# Shaping an antibody against a Fusarium cyanovirin-N domain protein

The target was a cyanovirin-N domain-containing protein from the fungus Fusarium, and the sequence used may represent just one domain of it.

Target sequence: MRFAITLLPFILPALATDHKACDCQINNGKGWKYDWQLTFNVCVDNYQQTAEYDNGAGRCIANPHVRLDGDRFYDNCKELAQKGWYPVVNGAIDTTQPKIYARQGGSGCYN

The binder was an antibody Fv, made of the variable domains of a heavy chain (HC) and a light chain (LC).

Starting design: VH: QITLKESGPTLVKPTQTLTLTCTFSGFSLSSNNVYVSWIRQPPGKALEWLASISGSDQKYYNPSLKSRLTVTKDTSKNQVVLTMTNMDPVDTATYYCARLYYYYFDYWGQGTLVTVSS VL: DIQMTQSPSSLSTSVGDRVTITCRASQDIEDDLAWYQQKPGKAPKLLIYDATTLQSGVASRFSGSGSGTDFTFTISSLQPEDVATYFCQQTYGPSYTFGQGTKLEIK

Backbone model:
């Protein structure tokens, strides 16, 4: 009985969720677009020991030997877009700056 | 200029513990996308990954050998140390350290042959 | 562990010939594959990463193709200095594994 319910969620996440790289995207009513600062904030705050933000790719890239859960990355981007994130100045999150907000947050993931 | 060099004993008796040191230069372990790894190659056989270590002390081991392996580092000396317990003649191999850059080994030491025999 | 199987185990051919070596993974590894060259008595050298991308400083006669489970390494025109053993390696899983190698000789 609990087994059947857990099978349904595990079928969907297990196929689409493990990735080398992810980024955050925002939608302020004109379509989805990549946002590098939201991506940087999520990567540094939520993935301190499992990924690193790569300036060349503009993505949060999984460390060696690990992969990123795409659904969790999506939720992290969505949550931080609602709460607001900080600009990145000189390679670091600058909490002295005003927060940035978006109507919607989301993600893309890549292998 | 990136270099890695293995050092340690070339002859070890069965049951003894092997300790190898990798001394590297030309890069640091400050990035989490750069590790130092140990790989071995028995004569005429395939390469076998043993262990990886990051600057933040994340450690990964080949599951088939994990109980015998320990990897540590001394970042002040640019050194990584592999310890392998209970050596056996089947462990005779050339041991390499290599830089793991993201997901592949882009720089290798010359390797050191370790012979395990009575 | 993901098993990597190379074919052939050895190959002897002539200078100028096209060389093809294959690597098969025991499961889908996407494009998470590298190719290495190892000359006798030397450490391996990375030639190709992410299945198709040539490492900096590597001659353009080397190429890689494939994705999923089946991968191919090609030398378009064999040169004398290409005598070596060639290995594939997967980076998809948490435990990295190598193919058993293909020894390439000149006839």
């Amino acid at each position: 009985m609990r087994f059947a319910i857990t099978l349904l969620p595990f079928i969907l996440p297990a196929l689409a969720t493990d990735h080398k790289a992810c980024d955050c995207q925002i939608n302020n009513g004109k379509g989805w677009k990549y946002d590098w600062q939201l991506t940087f904030n999520v990567c540094v705050d939520n993935y301190q020991q499992t990924a690193e933000y790569d300036n060349g790719a503009g993505r949060c890239i999984a460390n060696p030997h690990v992969r990123l859960d795409g659904d969790r990355f999506y939720d992290n981007c969505k949550e931080l877009a609602q709460k607001g994130w900080y600009p990145v100045v000189n390679g670091a999150i600058d909490t002295t700056q005003p927060k940035i907000y978006a109507r919607q947050g989301g993600s893309g993931c890549y292998n | 200029q990136i270099t890695l060099k293995e050092s340690g004993p070339t002859l070890v008796k069965p049951t003894q513990t092997l300790t190898l040191t990798c001394t590297f230069s030309g890069f640091s372990l400050s990035s989490n996308n750069v590790y130092v790894s140990w790989i071995r190659q028995p004569p005429g056989k395939a390469l076998e990954w043993l262990a990886s270590i990051s600057g933040s002390d994340q450690k990964y081991y080949n599951p088939s050998l994990k109980s015998r392996l320990t990897v540590t580092k001394d970042t002040s000396k640019n050194q990584v140390v592999l310890t392998m317990t209970n050596m056996d003649p089947v462990d005779t191999a050339t041991y390499y350290c290599a830089r793991l850059y993201y997901y592949y080994f882009d720089y290798w030491g010359q390797g050191t042959l370790v012979t395990v025999s009575s | 562990d993901i098993q990597m199987t190379q074919s052939p185990s050895s190959l002897s051919t002539s200078v100028g010939d096209r060389v093809t070596i294959t690597c098969r993974a025991s499961q889908d590894i996407e494009d998470d594959l590298a190719w290495y060259q190892q000359k006798p008595g030397k450490a391996p050298k990375l030639l190709i990463y992410d299945a198709t991308t040539l490492q900096s400083g590597v001659a353009s006669r080397f190429s890689g193709s494939g994705s999923g489970t089946d991968f191919t390494f090609t030398i378009s025109s064999l040169q004398p200095e290409d005598v070596a053993t060639y290995f594939c390696q997967q980076t998809y899983g948490p435990s990295y594994t190598f193919g058993q190698g293909t020894k390439l000789e000149i006839k």

The site on the target centred on a loop running from Asn63 through Pro64, His65 and Val66 to Arg67. Nearby strands contributed basic Lys20, acidic Glu52 and Asp54, and nonpolar Ile61 and Ala62.

Antibody residues here always carry HC or LC, and unprefixed residues belong to the target. Numbering is sequential along each chain and follows no antibody scheme. Each round mutated the working design, the best one so far, and was judged against it. All structures and changes in binding came from computation, not experiment.

## CDR-H1 and the light chain loops

Round 1 paired HC Asn33Arg with LC Asp32Gln. The asparagine only grazed Glu52, Asn63 and Pro64, while the aspartate formed salt bridges with Lys20 and Arg67. Predicted affinity decreased sharply, and the starting design was kept. The variant could not be placed reliably on the target. Lost charge pairing or a crowded arginine could each have been responsible.

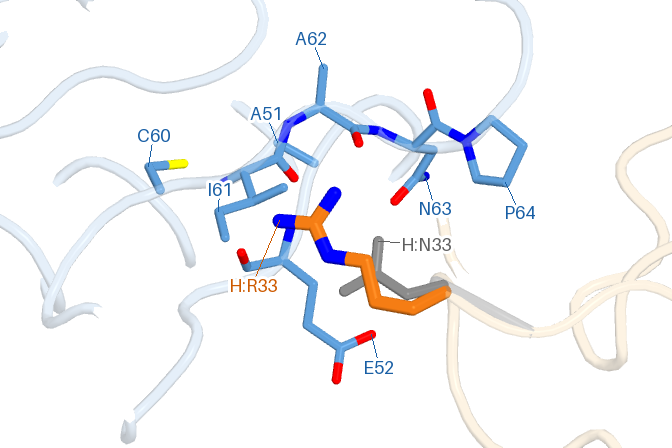
HC Asn33Arg overlaid on the earlier pose near Glu52, Ile61, Asn63 and Pro64, with the old side chain gray, the new one orange and target residues blue. Only one of the repeated predictions is pictured each time, with dashes for its possible hydrogen bonds; only those that persist from model to model count as bonds in the text.

Round 2 tried LC Thr91Asn, at a CDR-L3 position with no consistent target contact. The mutation was predicted to boost binding and entered the working design. The asparagine hydrogen-bonded to Lys20, and the backbone of HC Asn32 gained a bond to Asn63. A polar group with a little more reach probably helped this position engage the target.

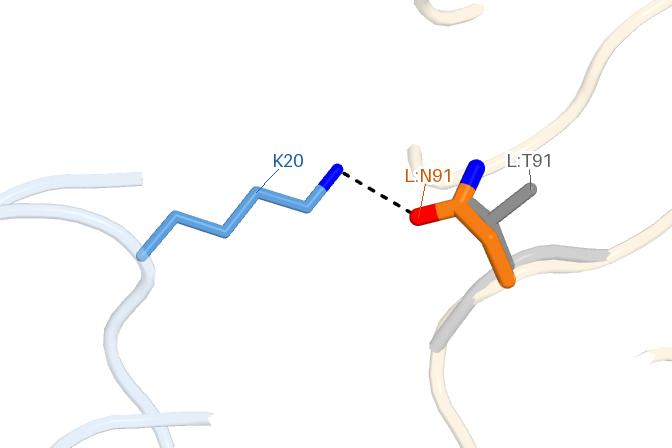
LC Thr91Asn beside Lys20, with the old binder overlaid on the new pose.

Round 3 combined HC Tyr35Trp and LC Glu30Ser. The tyrosine lay against Pro64 and His65, while the glutamate paired with Arg67 and both touched and hydrogen-bonded to Asn111. This variant was predicted to bind more tightly, so both mutations were carried forward.

The tryptophan covered the same residues as the tyrosine, and the serine kept only the Asn111 bond. HC Gln58 gained hydrogen bonds to Asn63 and the Gln49 backbone, and LC Asn91 switched from Lys20 to Arg67. A broader ring may have covered the loop better, though neither mutation can be credited alone.

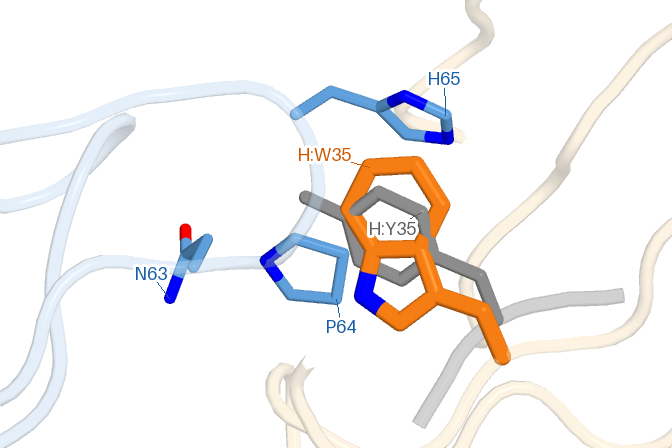
HC Tyr35Trp beside Asn63, Pro64 and His65.

## The heavy chain around the central loop

Round 4 introduced HC Asn32Asp and HC Gln58Asn. The original asparagine bonded to Glu52 through its backbone, and the glutamine reached Asn63 and the Gln49 backbone. Predicted affinity was essentially unchanged, and neither mutation was kept. HC Asp32 bonded to the Asn55 backbone but sat against the similarly charged Asp54. HC Asn58 bonded to the Gln48 backbone and touched Gln49. Gains and losses seem to have cancelled.

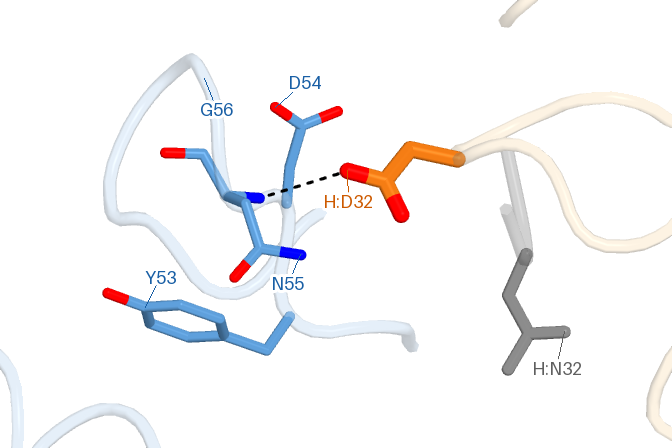
HC Asn32Asp near Asp54 and Asn55, with the old binder overlaid on the new pose.

In round 5 the mutation was HC Tyr103Arg. This CDR-H3 tyrosine nestled among Lys20, Ala62, Pro64 and Arg67 and hydrogen-bonded to the Ala62 backbone. The change was predicted to diminish binding greatly. Arginine still touched Lys20 and bonded to the backbones of Asn63 and Val66, but brought positive charge close to Arg67, which lost its bonds to LC Asn91. Repulsion and the missing ring probably both contributed.

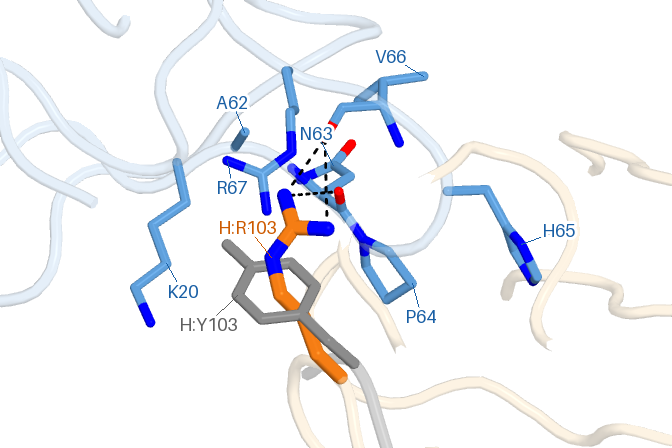
HC Tyr103Arg among Lys20, Ala62, Pro64 and Arg67.

Round 6 made HC Trp35Leu, replacing the ring that rested on Pro64 and His65. The variant was predicted to bind more weakly. Leucine reached Pro64 but not His65, and HC Gln58 lost its bond to Asn63. Being hydrophobic was apparently not enough without a broad, flat face.

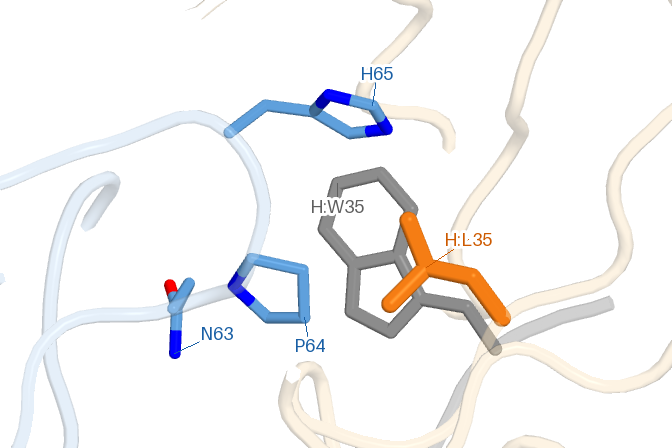
HC Trp35Leu beside Asn63, Pro64 and His65.

## The basic patch and the His65 pocket

Round 7 tested LC Asp32Arg, at the aspartate that bridged Lys20 and Arg67. Predicted affinity decreased steeply, and no trustworthy model of the complex emerged. The likely cause was a positive charge facing an already positive patch, turning attraction into repulsion.

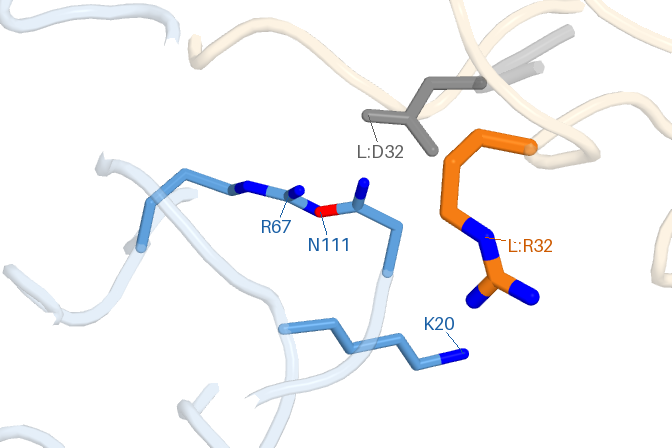
LC Asp32Arg near Lys20, Arg67 and Asn111.

Round 8 returned to the ring over Pro64 and His65 with HC Trp35Ser. This was predicted to diminish binding. Serine made only glancing contact with Pro64, and hydrogen bonds from HC Ser31 to Glu52 and from HC Asn33 to Asn63 disappeared. As with leucine, the side chain was probably too small to cover the loop.

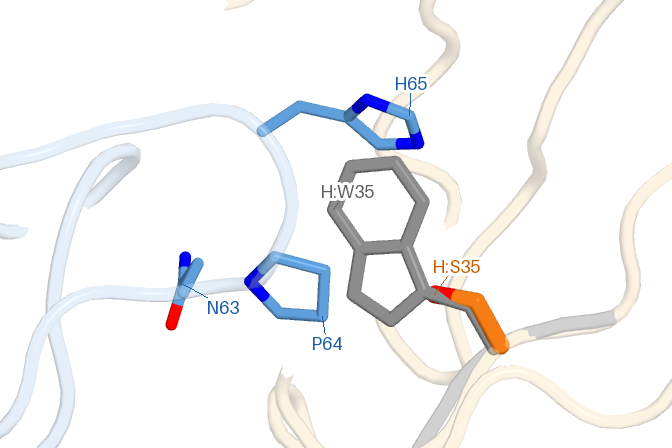
HC Trp35Ser beside Asn63, Pro64 and His65.

Round 9 joined LC Asp50Glu to LC Tyr96Ser. The aspartate formed a salt bridge with Lys20, while the tyrosine leaned on His65 and bonded to its backbone. Predicted affinity decreased. Glutamate preserved the salt bridge, whereas serine scarcely reached His65. That points to the missing tyrosine, although the mutations were not tested separately.

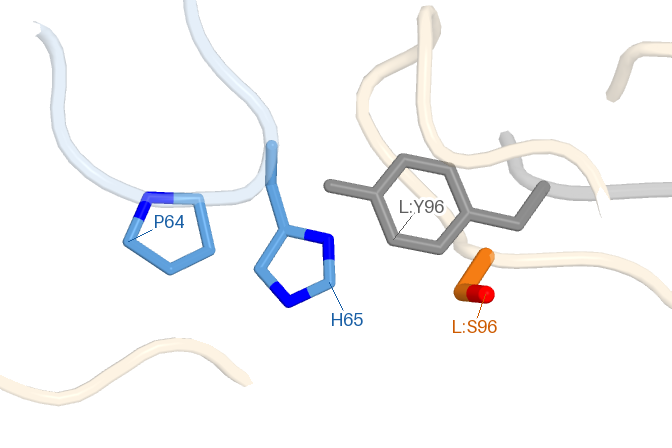
LC Tyr96Ser beside Pro64 and His65.

## CDR-H3 and its neighbours

Round 10 brought together HC Asn32Leu and HC Tyr103Glu. The asparagine had its backbone bond to Glu52, and the tyrosine contacted Lys20, Ala62, Pro64 and Arg67. The variant was predicted to bind far more weakly.

Leucine made little contact. Glutamate gained a salt bridge to Arg67 but gave up Ala62 and Pro64, and the bridges from LC Asp32 to Arg67 and LC Asp50 to Lys20 vanished. The added acid may have competed for charges the light chain already satisfied, though the leucine could share the blame.

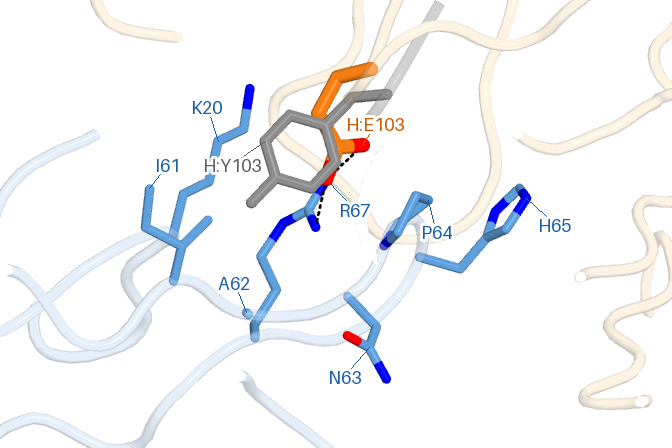
HC Tyr103Glu among Lys20, Ala62, Pro64 and Arg67.

Round 11 tried HC Tyr102Trp, where the tyrosine lay against Ile61 and hydrogen-bonded to Asp54. Predicted binding stayed about level, and the working design kept its tyrosine. Tryptophan held the Ile61 contact without the Asp54 bond, which suggests that this bond was dispensable or offset by small shifts nearby.

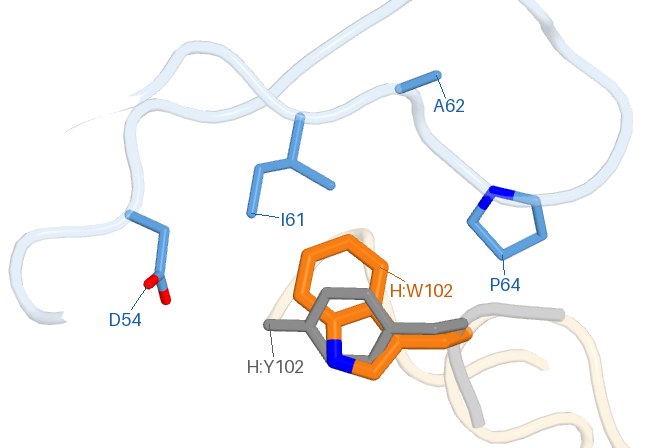
HC Tyr102Trp near Asp54 and Ile61.

Round 12 combined HC Trp35Ser with LC Asn91Pro. The tryptophan covered Pro64 and His65, and the asparagine held Arg67 through both backbone and side chain. Together the mutations were predicted to diminish binding severely, leaving the binding geometry uncertain. The serine alone had cost less in round 8, so proline probably added to the damage. It lacks hydrogen-bond donors and could have distorted CDR-L3.

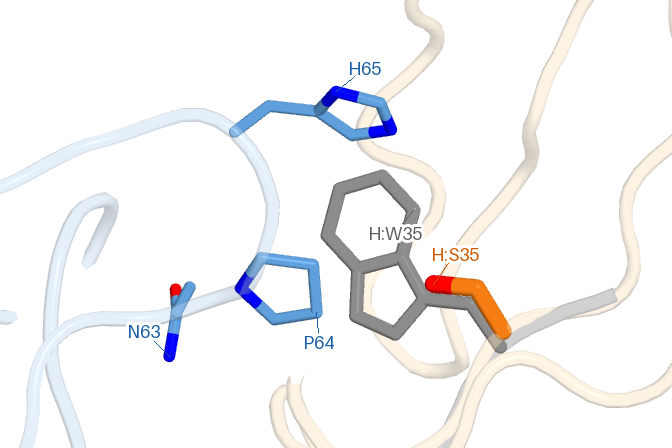
HC Trp35Ser overlaid on the earlier pose beside Asn63, Pro64 and His65.

## CDR-H1 along the target's strands

Round 13 made HC Asn33His, at a residue then hydrogen-bonded to Asn63. Predicted affinity increased, and histidine joined the working design. Its ring settled against Glu52 and Ile61 and bonded to the Ile61 backbone, while HC Asn32 gained close contact with Glu52. A compact polar ring seems to have suited this spot by supplying contact surface and a hydrogen bond together.

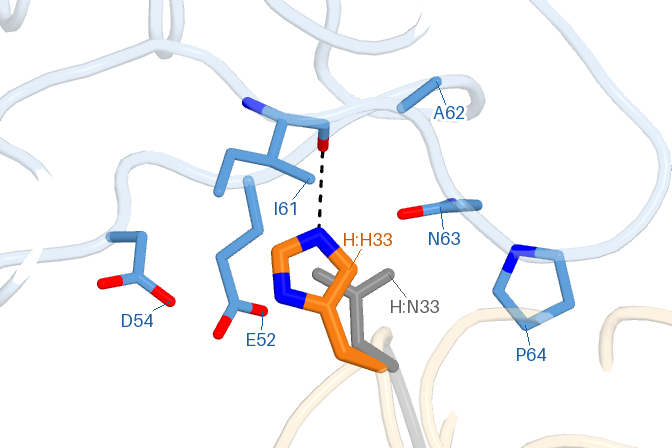
HC Asn33His near Glu52, Ile61 and Asn63.

Round 14 moved next door with HC Asn32Thr. The asparagine rested against Glu52 and bonded to it through the backbone. The variant was predicted to bind more weakly. Threonine only brushed Glu52 and Tyr53, HC Ser31 lost its Glu52 bond, and HC His33 lost its Ile61 bond despite gaining other contacts. Branching close to the backbone may have shifted the loop, and unlike the aspartate of round 4, threonine found no new partner.

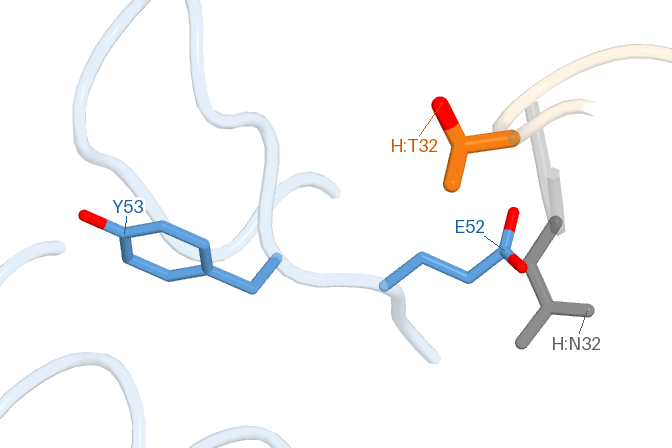
HC Asn32Thr near Glu52 and Tyr53, with the old binder overlaid on the new pose.

## Where the chains meet at His65 and Arg67

Round 15 paired HC Ser52Arg with LC Pro94His. The serine touched and hydrogen-bonded to His65, which also bonded to the proline's backbone. Predicted affinity decreased greatly, and the complex could not be modelled with confidence. Larger side chains may have crowded His65 out of its pocket, but their separate effects are unknown.

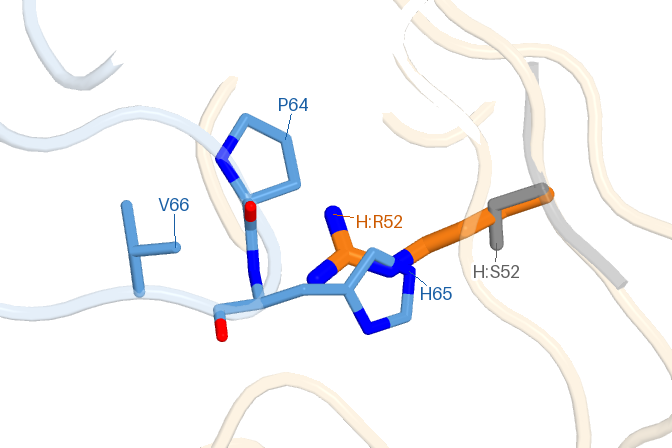
HC Ser52Arg overlaid on the earlier pose near Pro64, His65 and Val66.

Round 16 tested HC Tyr102Pro with LC Asn91Asp. The tyrosine contacted Asp54 and Ile61, and the asparagine bonded to Arg67. This variant was predicted to bind much more weakly. The aspartate formed salt bridges with Lys20 and Arg67, but the proline left Asp54 and Ile61 and only skimmed Pro64, and HC Leu100 lost touch with His65. Disruption of CDR-H3 plausibly outweighed any benefit of the new charge pairs, although neither mutation was isolated.

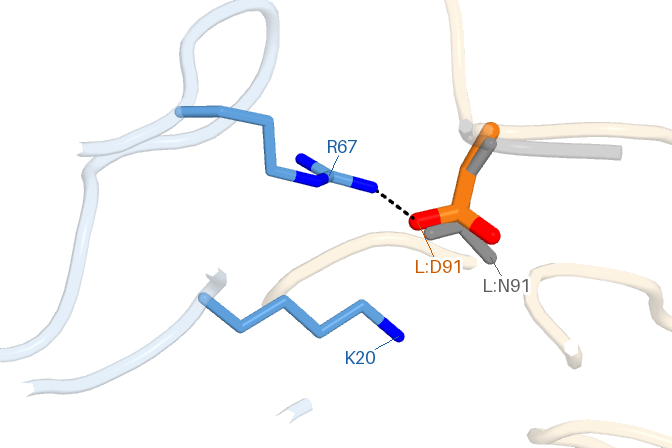
LC Asn91Asp beside Lys20 and Arg67.

## The whole interface

The best design was the one from round 13, carrying HC Asn33His, HC Tyr35Trp, LC Glu30Ser and LC Thr91Asn. It was predicted to bind far more tightly than the start, with a confidently modelled interface.

Final design: VH: QITLKESGPTLVKPTQTLTLTCTFSGFSLSSNHVWVSWIRQPPGKALEWLASISGSDQKYYNPSLKSRLTVTKDTSKNQVVLTMTNMDPVDTATYYCARLYYYYFDYWGQGTLVTVSS VL: DIQMTQSPSSLSTSVGDRVTITCRASQDISDDLAWYQQKPGKAPKLLIYDATTLQSGVASRFSGSGSGTDFTFTISSLQPEDVATYFCQQNYGPSYTFGQGTKLEIK

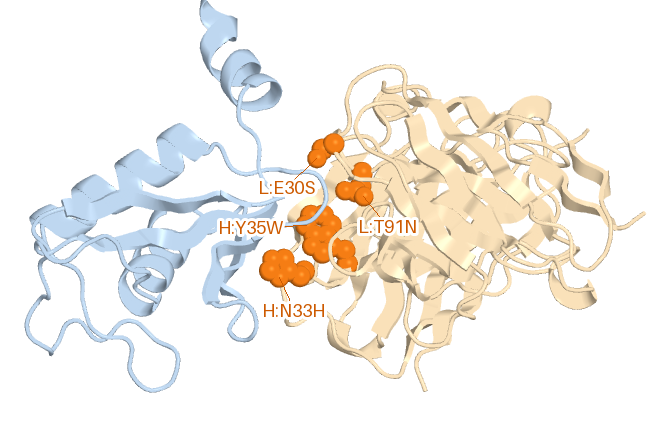
The whole final complex, with the target pale blue, the binder pale orange and side chains that differ from the start as orange spheres.

The predictions favored an aromatic enclosure around Pro64 and His65, built from HC Trp35, HC Tyr103 and LC Tyr96 and lined by the unmutated HC Trp49, HC Tyr60 and HC Leu100. Small HC Ser52 and the backbone of LC Pro94 supplied hydrogen bonds within it. Along the strands, they favored asparagine at HC 32, histidine at HC 33 and an aromatic ring at HC 102 against Ile61. Opposite Lys20 and Arg67, they favored acidic LC Asp32, supported by LC Asp50 and polar LC Asn91.

By the same predictions, a binder should avoid positive charge facing that basic patch, a charged replacement for HC Tyr103, a smaller nonaromatic residue at HC 35 and threonine at HC 32. Paired mutations also argued, less conclusively, against bulk at HC 52 and LC 94 and against proline at HC 102 or LC 91.